# An antibody Fv against a Streptomyces ANTAR domain-containing protein

The starting design was an antibody Fv set against helices and a connecting loop of an ANTAR domain-containing protein from Streptomyces.

Target: MTAEVLELRLQCAQLRRALDSRAAIDQARGMVMALAPCSCGKAWDVLVDVSQHSNVKLRDVATALVATSEGEPLPTALRRALRLALRRCRPAERA

Starting design: VH: QVQLVQSGAEVKKPGSSVKVSCKASGYIFAILATSWVRQAPGQGLEWMGRIFPALGTANYAQKFQGRVTITADKSTSTAYMELSSLRSEDTAVYYCARGSDELLHPYQYEYWGQGTTVTVSS VL: QSVLTQPPSASGTPGQRVTISCSGSSSNIGSHDVNWYQQLPGTAPKLLIYDNDERPRGVPDRFSGSKSGTSASLAISGLQSEDEADYYCAAYDSSLKRAVFGGGIKLTVL

Co-folded model of the target and the binder:
């Protein structure tokens, strides 16, 4: 994932900020892809993993992740769940 | 390796403005927030604000709202802090800092610039 | 006035153990992890302890942190002359929506 592609995805997500929960999920996937270099499909799996292990709806996980770009840290439970989900994601790059 | 290099010392008169730069290297500048923290002589650390460059979103401490503007230039990987209507009590060392991780530890400052001394005097 | 409260100074002799305190509230230390910074004269702060009790690489194990309720502590065992510095606790504050710092404590090594 190049930095230019990431910036375009983040800009697109900004323009869609008024859209439904789908727009928030796409922004959150972009943030996960940037910070944990994993594929787009793996980014979705990370969000689902966090949702399942924290018992927080996927929409609300995505909203919280997007809010970090505005300076609000993740709630502790989501941060812990995200850390574990990212560790489970990491070796996916090997053939 | 991560490095934050700030612009040089400034001497300013009351009522003027100052703009301090912070050039980042060793990481993807656009996706990690840059924060500004100042320290008056003999005093403690005071958080001023932050910017997330990819979206251009900035947050300010209430004390500085209306006087501080934090911006970023992604093409040069440089953050800026501008403080207007300067007073003698704004005399301080101004630091830029980066959190360890935007998602996990955005306010855990592992990386700091060298500091920029701003002196406000008649 | 700093949001987190620290005593203004502390002292010790080489080899002693010194404990540095930091007091906050439910909106900061009570809900968020505490970081500690060491600042040597004329230099930028350096991250000394993170996530309440973790040490970055290169920080000796004679530095330790802890947190209880709305208070945090930094302990320095085997005190050395190079430990003479200012020490700041820090945390995120959910009411103020920003990082907050203690007022700093000057540690003198006699």
């Amino acid at each position: 994932m190049t930095a230019e592609v990431l910036e375009l995805r983040l800009q697109c997500a900004q323009l869609r900020r008024a859209l439904d929960s789908r727009a928030a999920i796409d922004q959150a996937r972009g943030m996960v892809m940037a910070l944990a270099p994993c594929s787009c499909g793996k980014a979705w799996d990370v969000l689902v993993d966090v949702s399942q292990h924290s018992n927080v709806k996927l929409r609300d996980v995505a909203t919280a992740l997007v809010a970090t770009s505005e300076g609000e840290p993740l709630p502790t439970a989501l941060r812990r769940a995200l850390r574990l989900a990212l560790r489970r994601c990491r070796p996916a790059e090997r053939a | 390796q991560v490095q934050l290099v700030q612009s040089g010392a400034e001497v300013k008169k009351p009522g003027s403005s100052v703009k301090v730069s912070c050039k980042a290297s060793g990481y993807i500048f656009a996706i990690l927030a840059t924060s500004w923290v100042r320290q008056a002589p003999g005093q403690g650390l005071e958080w001023m604000g932050r910017i997330f460059p990819a979206l251009g979103t900035a947050n300010y401490a209430q004390k500085f709202q209306g006087r501080v503007t934090i911006t970023a230039d992604k093409s040069t990987s440089t953050a800026y802090m501008e403080l207007s209507s300067l007073r003698s009590e704004d005399t301080a060392v101004y630091y830029c800092a980066r959190g360890s991780d935007e998602l996990l530890h955005p306010y855990q400052y592992e990386y700091w610039g060298q500091g920029t001394t701003v002196t406000v005097s008649s | 006035q700093s949001v987190l409260t620290q005593p203004p100074s502390a002292s010790g002799t080489p080899g002693q153990r010194v404990t540095i305190s930091c007091s906050g509230s439910s909106s900061n230390i009570g809900s968020h992890d505490v970081n500690w910074y060491q600042q040597l004269p004329g230099t930028a702060p350096k991250l000394l302890i993170y996530d309440n009790d973790e040490r970055p690489r290169g920080v000796p194990d004679r530095f330790s942190g802890s947190k209880s309720g709305t208070s945090a502590s930094l302990a320095i065992s085997g005190l050395q002359s190079e430990d003479e510095a200012d020490y700041y606790c820090a945390a995120y504050d959910s009411s103020l929506k920003r990082a907050v710092f203690g007022g700093g404590i000057k540690l003198t090594v006699l």

Numbering is sequential along each chain. All structures and effects described here are predictions from a structural model, plausible but unverified by experiment.

In CDR-H3, VH Leu103 lay against target Leu35, Leu65, Thr68 and Leu82, and VH Leu104 against target Arg79, Leu82 and Arg83. VH Tyr107 hydrogen-bonded to the target Gly71 backbone and joined VH Pro106 and VL Tyr92 around target Pro73. In CDR-H2, VH Thr57 and Asn59 bonded to the backbone of target Ser69 and Glu70, respectively. VL Asp33 formed a salt bridge with target Arg79.

Each mutant was ranked against the reference, meaning the best design up to that point.

## CDR-H1 and CDR-H2

With VH A54Y+N59G, predicted binding suffered. Glycine removed the VH Asn59 side chain that had bonded to target Glu70, while VH Ala54 had made no lasting contact. The mutant could not be placed reliably, so the lost bond was only a possible cause.

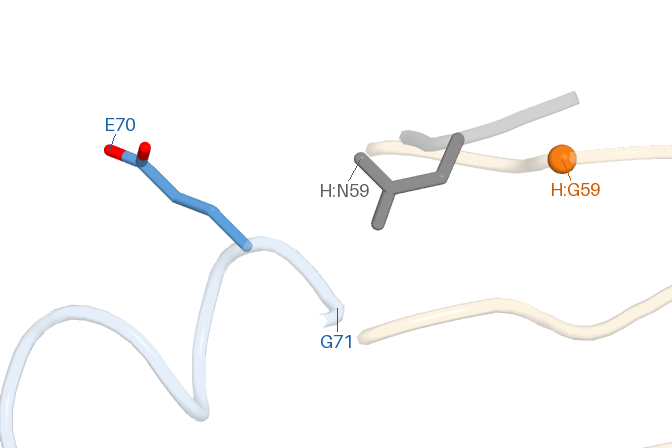
VH N59G near target Glu70 and Gly71, with the old side chain gray, the new residue orange and target residues blue. These views use one predicted model apiece and draw its polar contacts as dashes; only those that persist from model to model count as bonds in the text.

VH I28T+P53Q was modeled next and appeared to enhance binding, so it became the reference. Neither position touched the target steadily, before or after. The pose shifted, bringing VH Phe52 onto target Leu35 and taking VH Ile31 off target Ala34. Replacing a proline may have let CDR-H2 settle differently, although the two mutations were not separated.

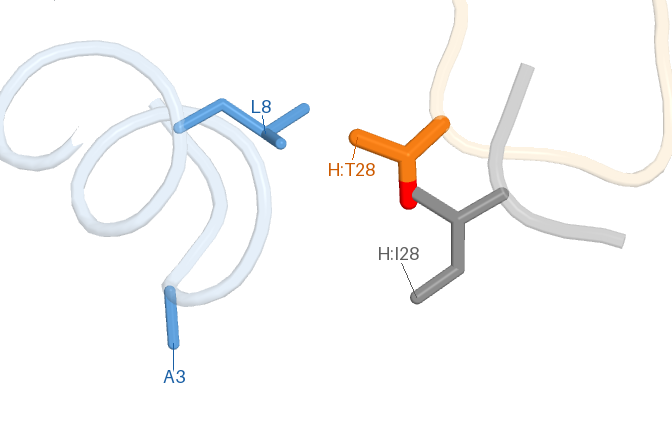
VH I28T, shown with target Ala3 and Leu8.

The predicted affinity of VH I31T+F52Y trailed that of the reference. Both original residues had rested on target Leu35. VH Tyr52 additionally reached target Met31 and Ser69, but the smaller, more polar VH Thr31 lost contact. The pose moved, and VL Asp51 lost a salt bridge to target Arg83. These losses may have outweighed the added packing.

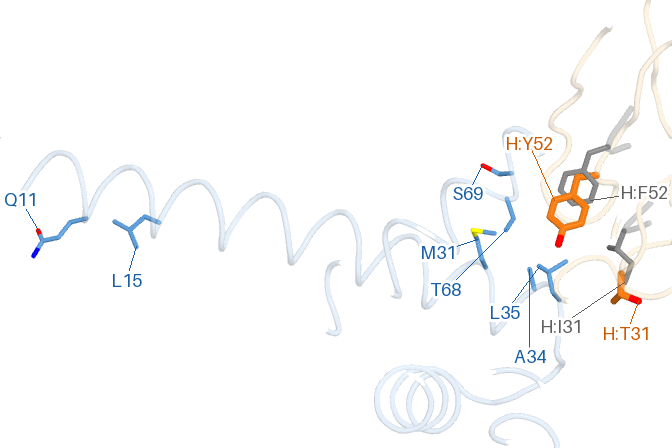
VH F52Y and I31T near target Met31, Ala34, Leu35 and Ser69.

## CDR-H3 and the VL aspartates

In the mutant combining VH Y107F with VL D33K+D51L, modeled recognition of the target was far poorer. In the reference, VL Asp33 had paired with target Arg79 and Arg80, and VL Asp51 with target Arg79 and Arg83. The mutations removed both negative charges, added a positive one and deleted the VH Tyr107 hydroxyl, the likely partner of the target Gly71 backbone. No dependable pose emerged.

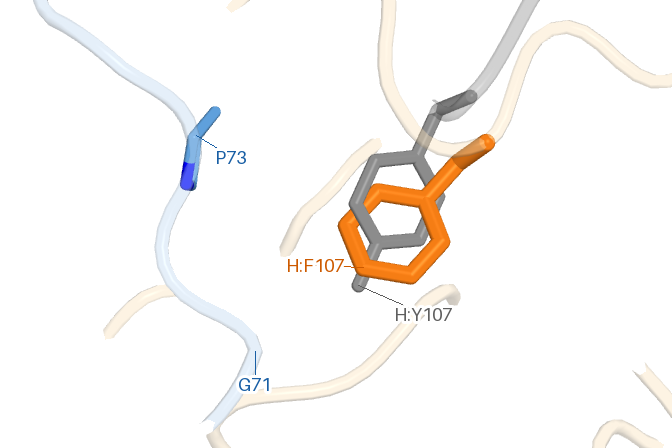
VH Y107F beside target Gly71 and Pro73.

With VH T28Y + VL D51Y, computed binding suffered greatly. VH Thr28 had no steady contact, so losing the salt bridges from VL Asp51 to target Arg79 and Arg83 seemed the likelier cause. A bulky, neutral tyrosine cannot balance those charges, though the mutant's placement was too uncertain to confirm this.

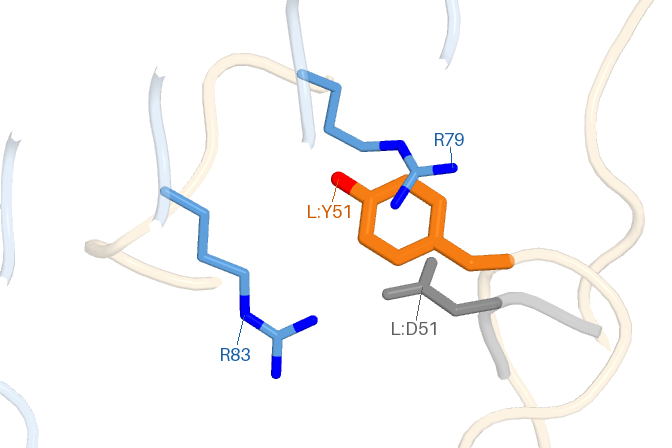
VL D51Y with target Arg79 and Arg83.

When modeled, VH L104D+Y107S appeared to impair binding severely. VH Leu104 had lain against target Leu82 and between target Arg79 and Arg83, probably using their hydrocarbon stems. Aspartate offered a complementary charge but little nonpolar surface, while serine gave up the ring that covered target Gly71 and Pro73. The complex had no convincing arrangement.

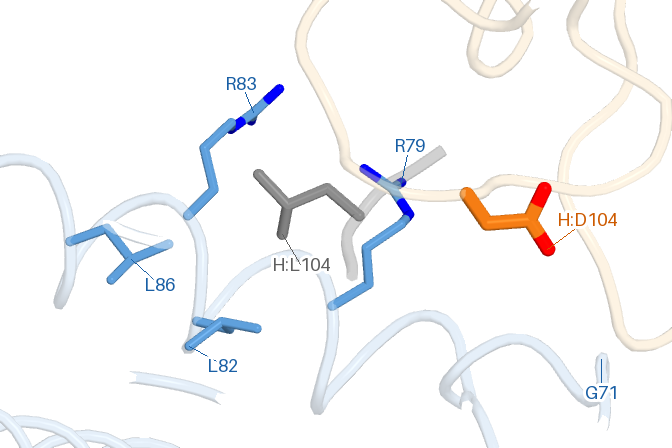
VH L104D, laid onto the reference pose, among target Arg79, Leu82, Arg83 and Leu86.

## The target loop and its flanking helices

The expected affinity of VH L55Y+E110D exceeded that of the reference, and both mutations were carried forward. VH Leu55 had only grazed target Ser69, whereas the larger tyrosine packed against it. VH position 110 made no steady contact with either acid. The added packing was the visible change, but an indirect effect on CDR-H3 remained possible.

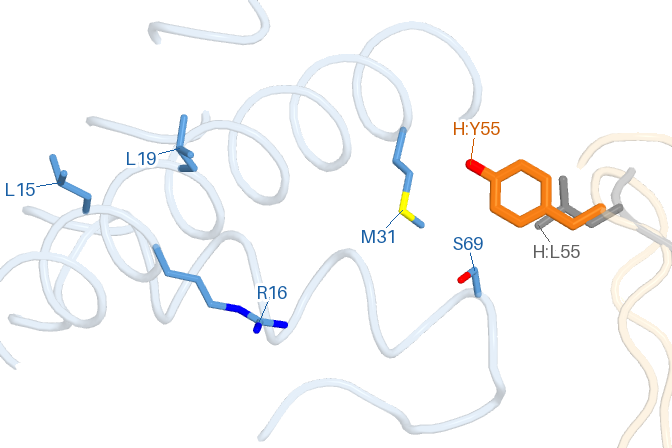
VH L55Y with target Ser69, Met31 and Leu19.

In the VH Y107F + VL D33R mutant, predicted recognition was much poorer. The hydroxyl facing target Gly71 was again removed, and a positive side chain replaced the aspartate paired with target Arg79 and Arg80. With no trustworthy pose, the lost hydrogen bond and charge repulsion were both plausible explanations.

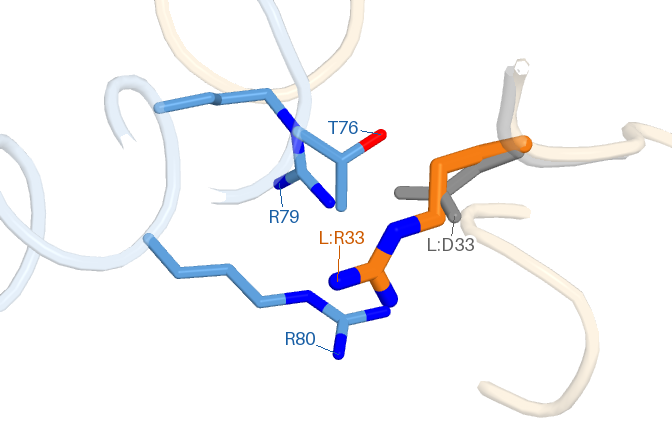
VL D33R, laid onto the reference pose, near target Thr76, Arg79 and Arg80.

For VH E102A + VL Y92R, predicted binding fell sharply. VL Arg92 kept the contact with target Pro73 and added a salt bridge to target Glu72 and a hydrogen bond to the Gly71 backbone. VH Ala102 only brushed target Leu35, as the glutamate had. Elsewhere, despite some new CDR-H2 packing, VH Phe52 left target Leu35, VH Pro106 left target Pro73, and VH Tyr107 stopped packing on target Gly71. The new polar contacts may have come at the expense of the existing fit.

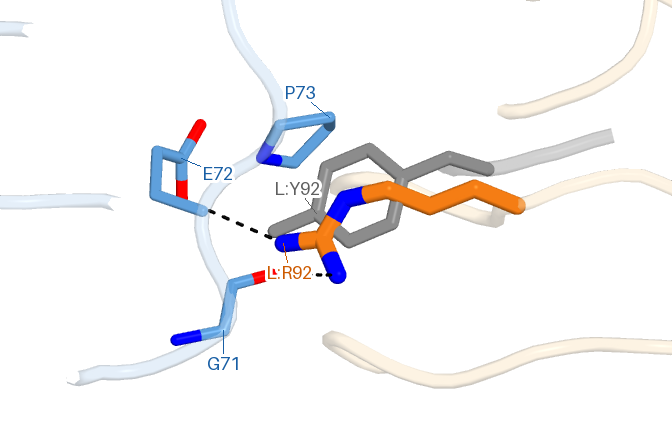
VL Y92R beside target Gly71, Glu72 and Pro73.

Modeling VH F52H+L104Y with VL S31R suggested greatly impaired binding. Histidine made the contact with target Leu35 and Ser69 more polar, and tyrosine demanded more room near target Leu82. VL Ser31, which had made a backbone hydrogen bond with target Thr76, became a cation near an arginine-rich helix. Any of these could have contributed, and the binding geometry was unresolved.

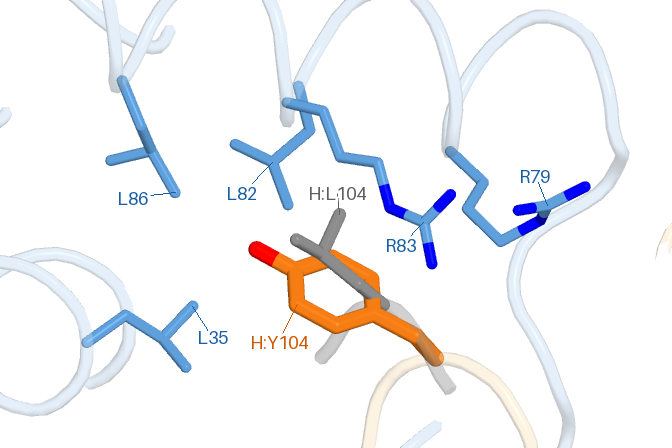
VH L104Y among target Leu35, Arg79, Leu82 and Arg83.

The computed affinity of VH Y55D + VL Y92F fell below that of the reference. VL Phe92 still covered target Pro73, so that contact did not need the hydroxyl. VH Asp55 scarcely reached target Ser69, and VH Thr57 traded its hydrogen bond there for packing on target Glu70. A looser hold on Ser69 may have been responsible.

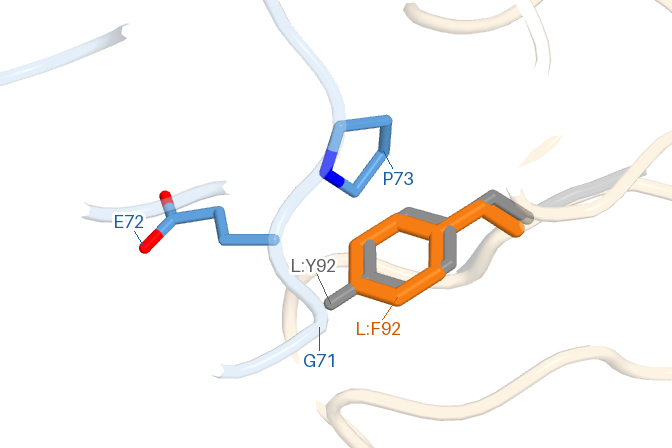
VL Y92F beside target Gly71, Glu72 and Pro73.

## The CDR-H3 leucines

In the VH R50Q+Y55M+L104W mutant, recognition was predicted to be far poorer. VH Arg50 had only skimmed target Glu70 and Gly71, and methionine replaced the ring resting on target Ser69. Tryptophan may have been too large for the space VH Leu104 occupied beside target Leu82, but there was no reliable structure to check.

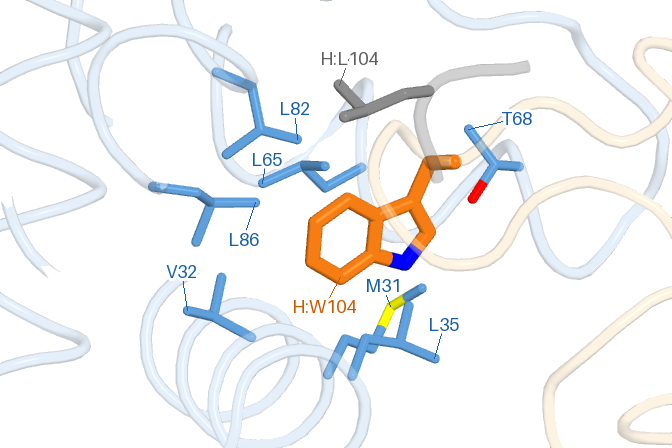
VH L104W with target Leu35, Leu65, Leu82 and Leu86.

With VH L103M and VL S31A+D33K, modeled binding suffered heavily. Methionine kept a hydrophobic side chain where VH Leu103 had met target Leu35, and alanine replaced the serine beside target Thr76. Charge reversal opposite target Arg79 and Arg80 was the harshest change chemically, although it was not isolated and the pose remained uncertain.

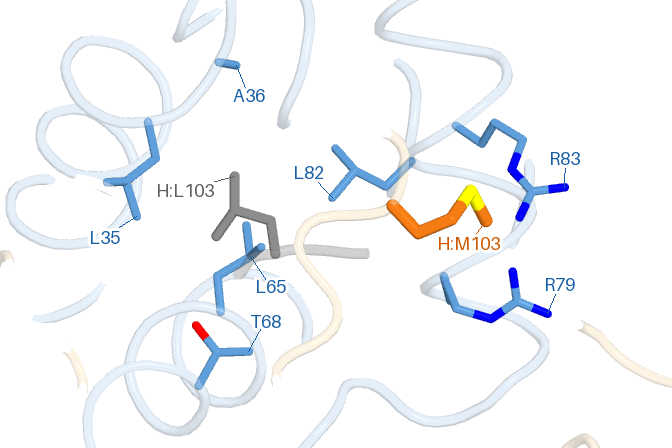
VH L103M, laid onto the reference pose, near target Leu35, Leu65, Thr68 and Leu82.

In the model, VH N59R+E102Y+L103W appeared to weaken binding. VH Tyr102 packed against target Leu35, and VH Trp103 reached target Met31, Leu35 and Thr68, hydrogen-bonding to the last. In the shifted pose, VH Asp101 paired with target Arg79 and Arg83. However, VH positions 57 and 59 lost their bonds to the target backbone, and VH Ile31 and Phe52 left target Leu35. The large rings may have displaced more than they replaced.

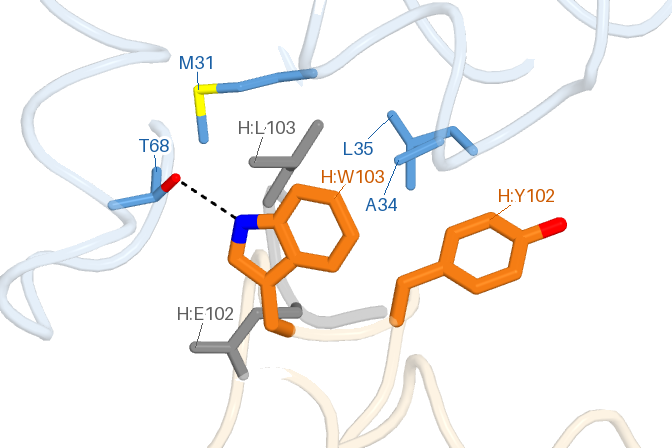
VH L103W and E102Y near target Met31, Leu35 and Thr68, with the old binder laid onto the new pose.

## Along target Ser69 to Pro73

The predicted affinity of VH T34I+Y55L+T57I surpassed that of the reference, which this mutant replaced. VH Ile57 exchanged threonine's hydrogen bond for packing on target Ser69 and Glu70, and VH Glu102 settled against target Leu35. VH Ile34 made no steady contact, while the restored VH Leu55 only grazed target Ser69. Nonpolar contact at VH position 57 may have compensated for both the bond and the tyrosine.

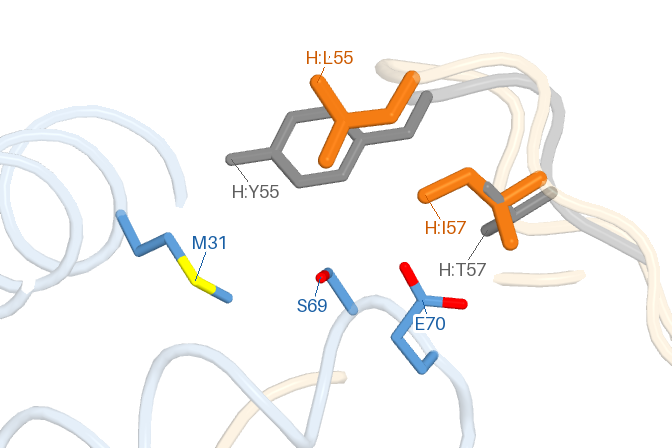
VH T57I and Y55L with target Met31, Ser69 and Glu70.

In the VH L55I+Y107R mutant, computed recognition was far poorer. VH Ile55 remained marginal at target Ser69. VH Arg107 kept the hydrogen bond and packing at target Gly71 but lost target Pro73, suggesting that the aromatic ring mattered beyond its hydroxyl. Hydrogen bonds from VH Asn59 to target Glu70 and from VL Ser31 to target Thr76 also disappeared, although VH Arg50 gained one to target Ser69.

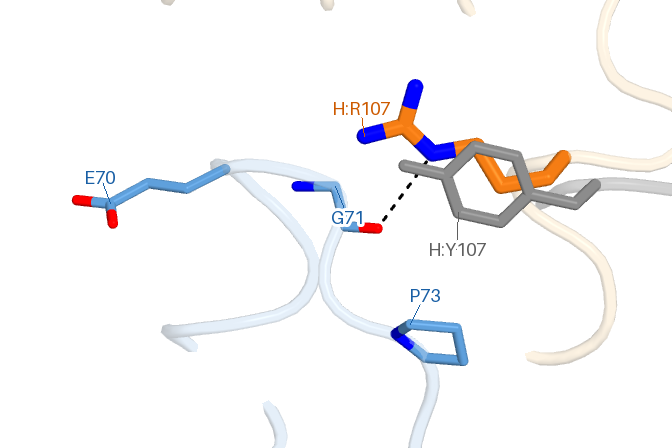
VH Y107R beside target Glu70, Gly71 and Pro73.

## The whole interface

The best design carried VH I28T+T34I+P53Q+T57I+E110D, with VL unchanged. Its predicted binding was far better than that of the start, and its interface was modeled with moderate confidence.

Final design: VH: QVQLVQSGAEVKKPGSSVKVSCKASGYTFAILAISWVRQAPGQGLEWMGRIFQALGIANYAQKFQGRVTITADKSTSTAYMELSSLRSEDTAVYYCARGSDELLHPYQYDYWGQGTTVTVSS VL: QSVLTQPPSASGTPGQRVTISCSGSSSNIGSHDVNWYQQLPGTAPKLLIYDNDERPRGVPDRFSGSKSGTSASLAISGLQSEDEADYYCAAYDSSLKRAVFGGGIKLTVL

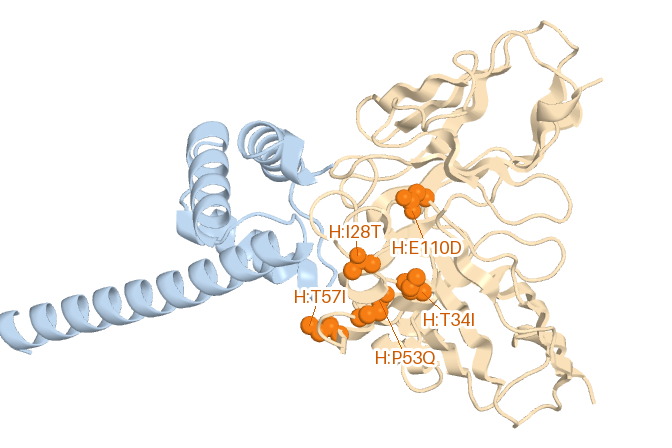
The final complex, with the target pale blue, the binder pale orange and side chains that differ from the start as orange spheres.

Because mutations came in groups, preferences at single positions are inferences. The predictions favored leucines at VH 103 and 104 against the target's Leu35 and Leu82 surface, supported at Leu35 by VH Ile31 and Phe52. At target Pro73 they favored the rings of VH Pro106, VH Tyr107 and VL Tyr92, with Tyr107 also bonding to the target Gly71 backbone. The helix around target Arg79 was best matched by aspartates at VL 33 and 51, and target Ser69 and Glu70 by nonpolar VH Ile57 and hydrogen-bonding VH Asn59.

The predictions disfavored mutants that brought positive charge to VL 31, 33 or 92, put bulky aromatics at VH 103 or 104, or replaced VH Tyr107. Additional contacts generally did not help when several established ones were lost to make them.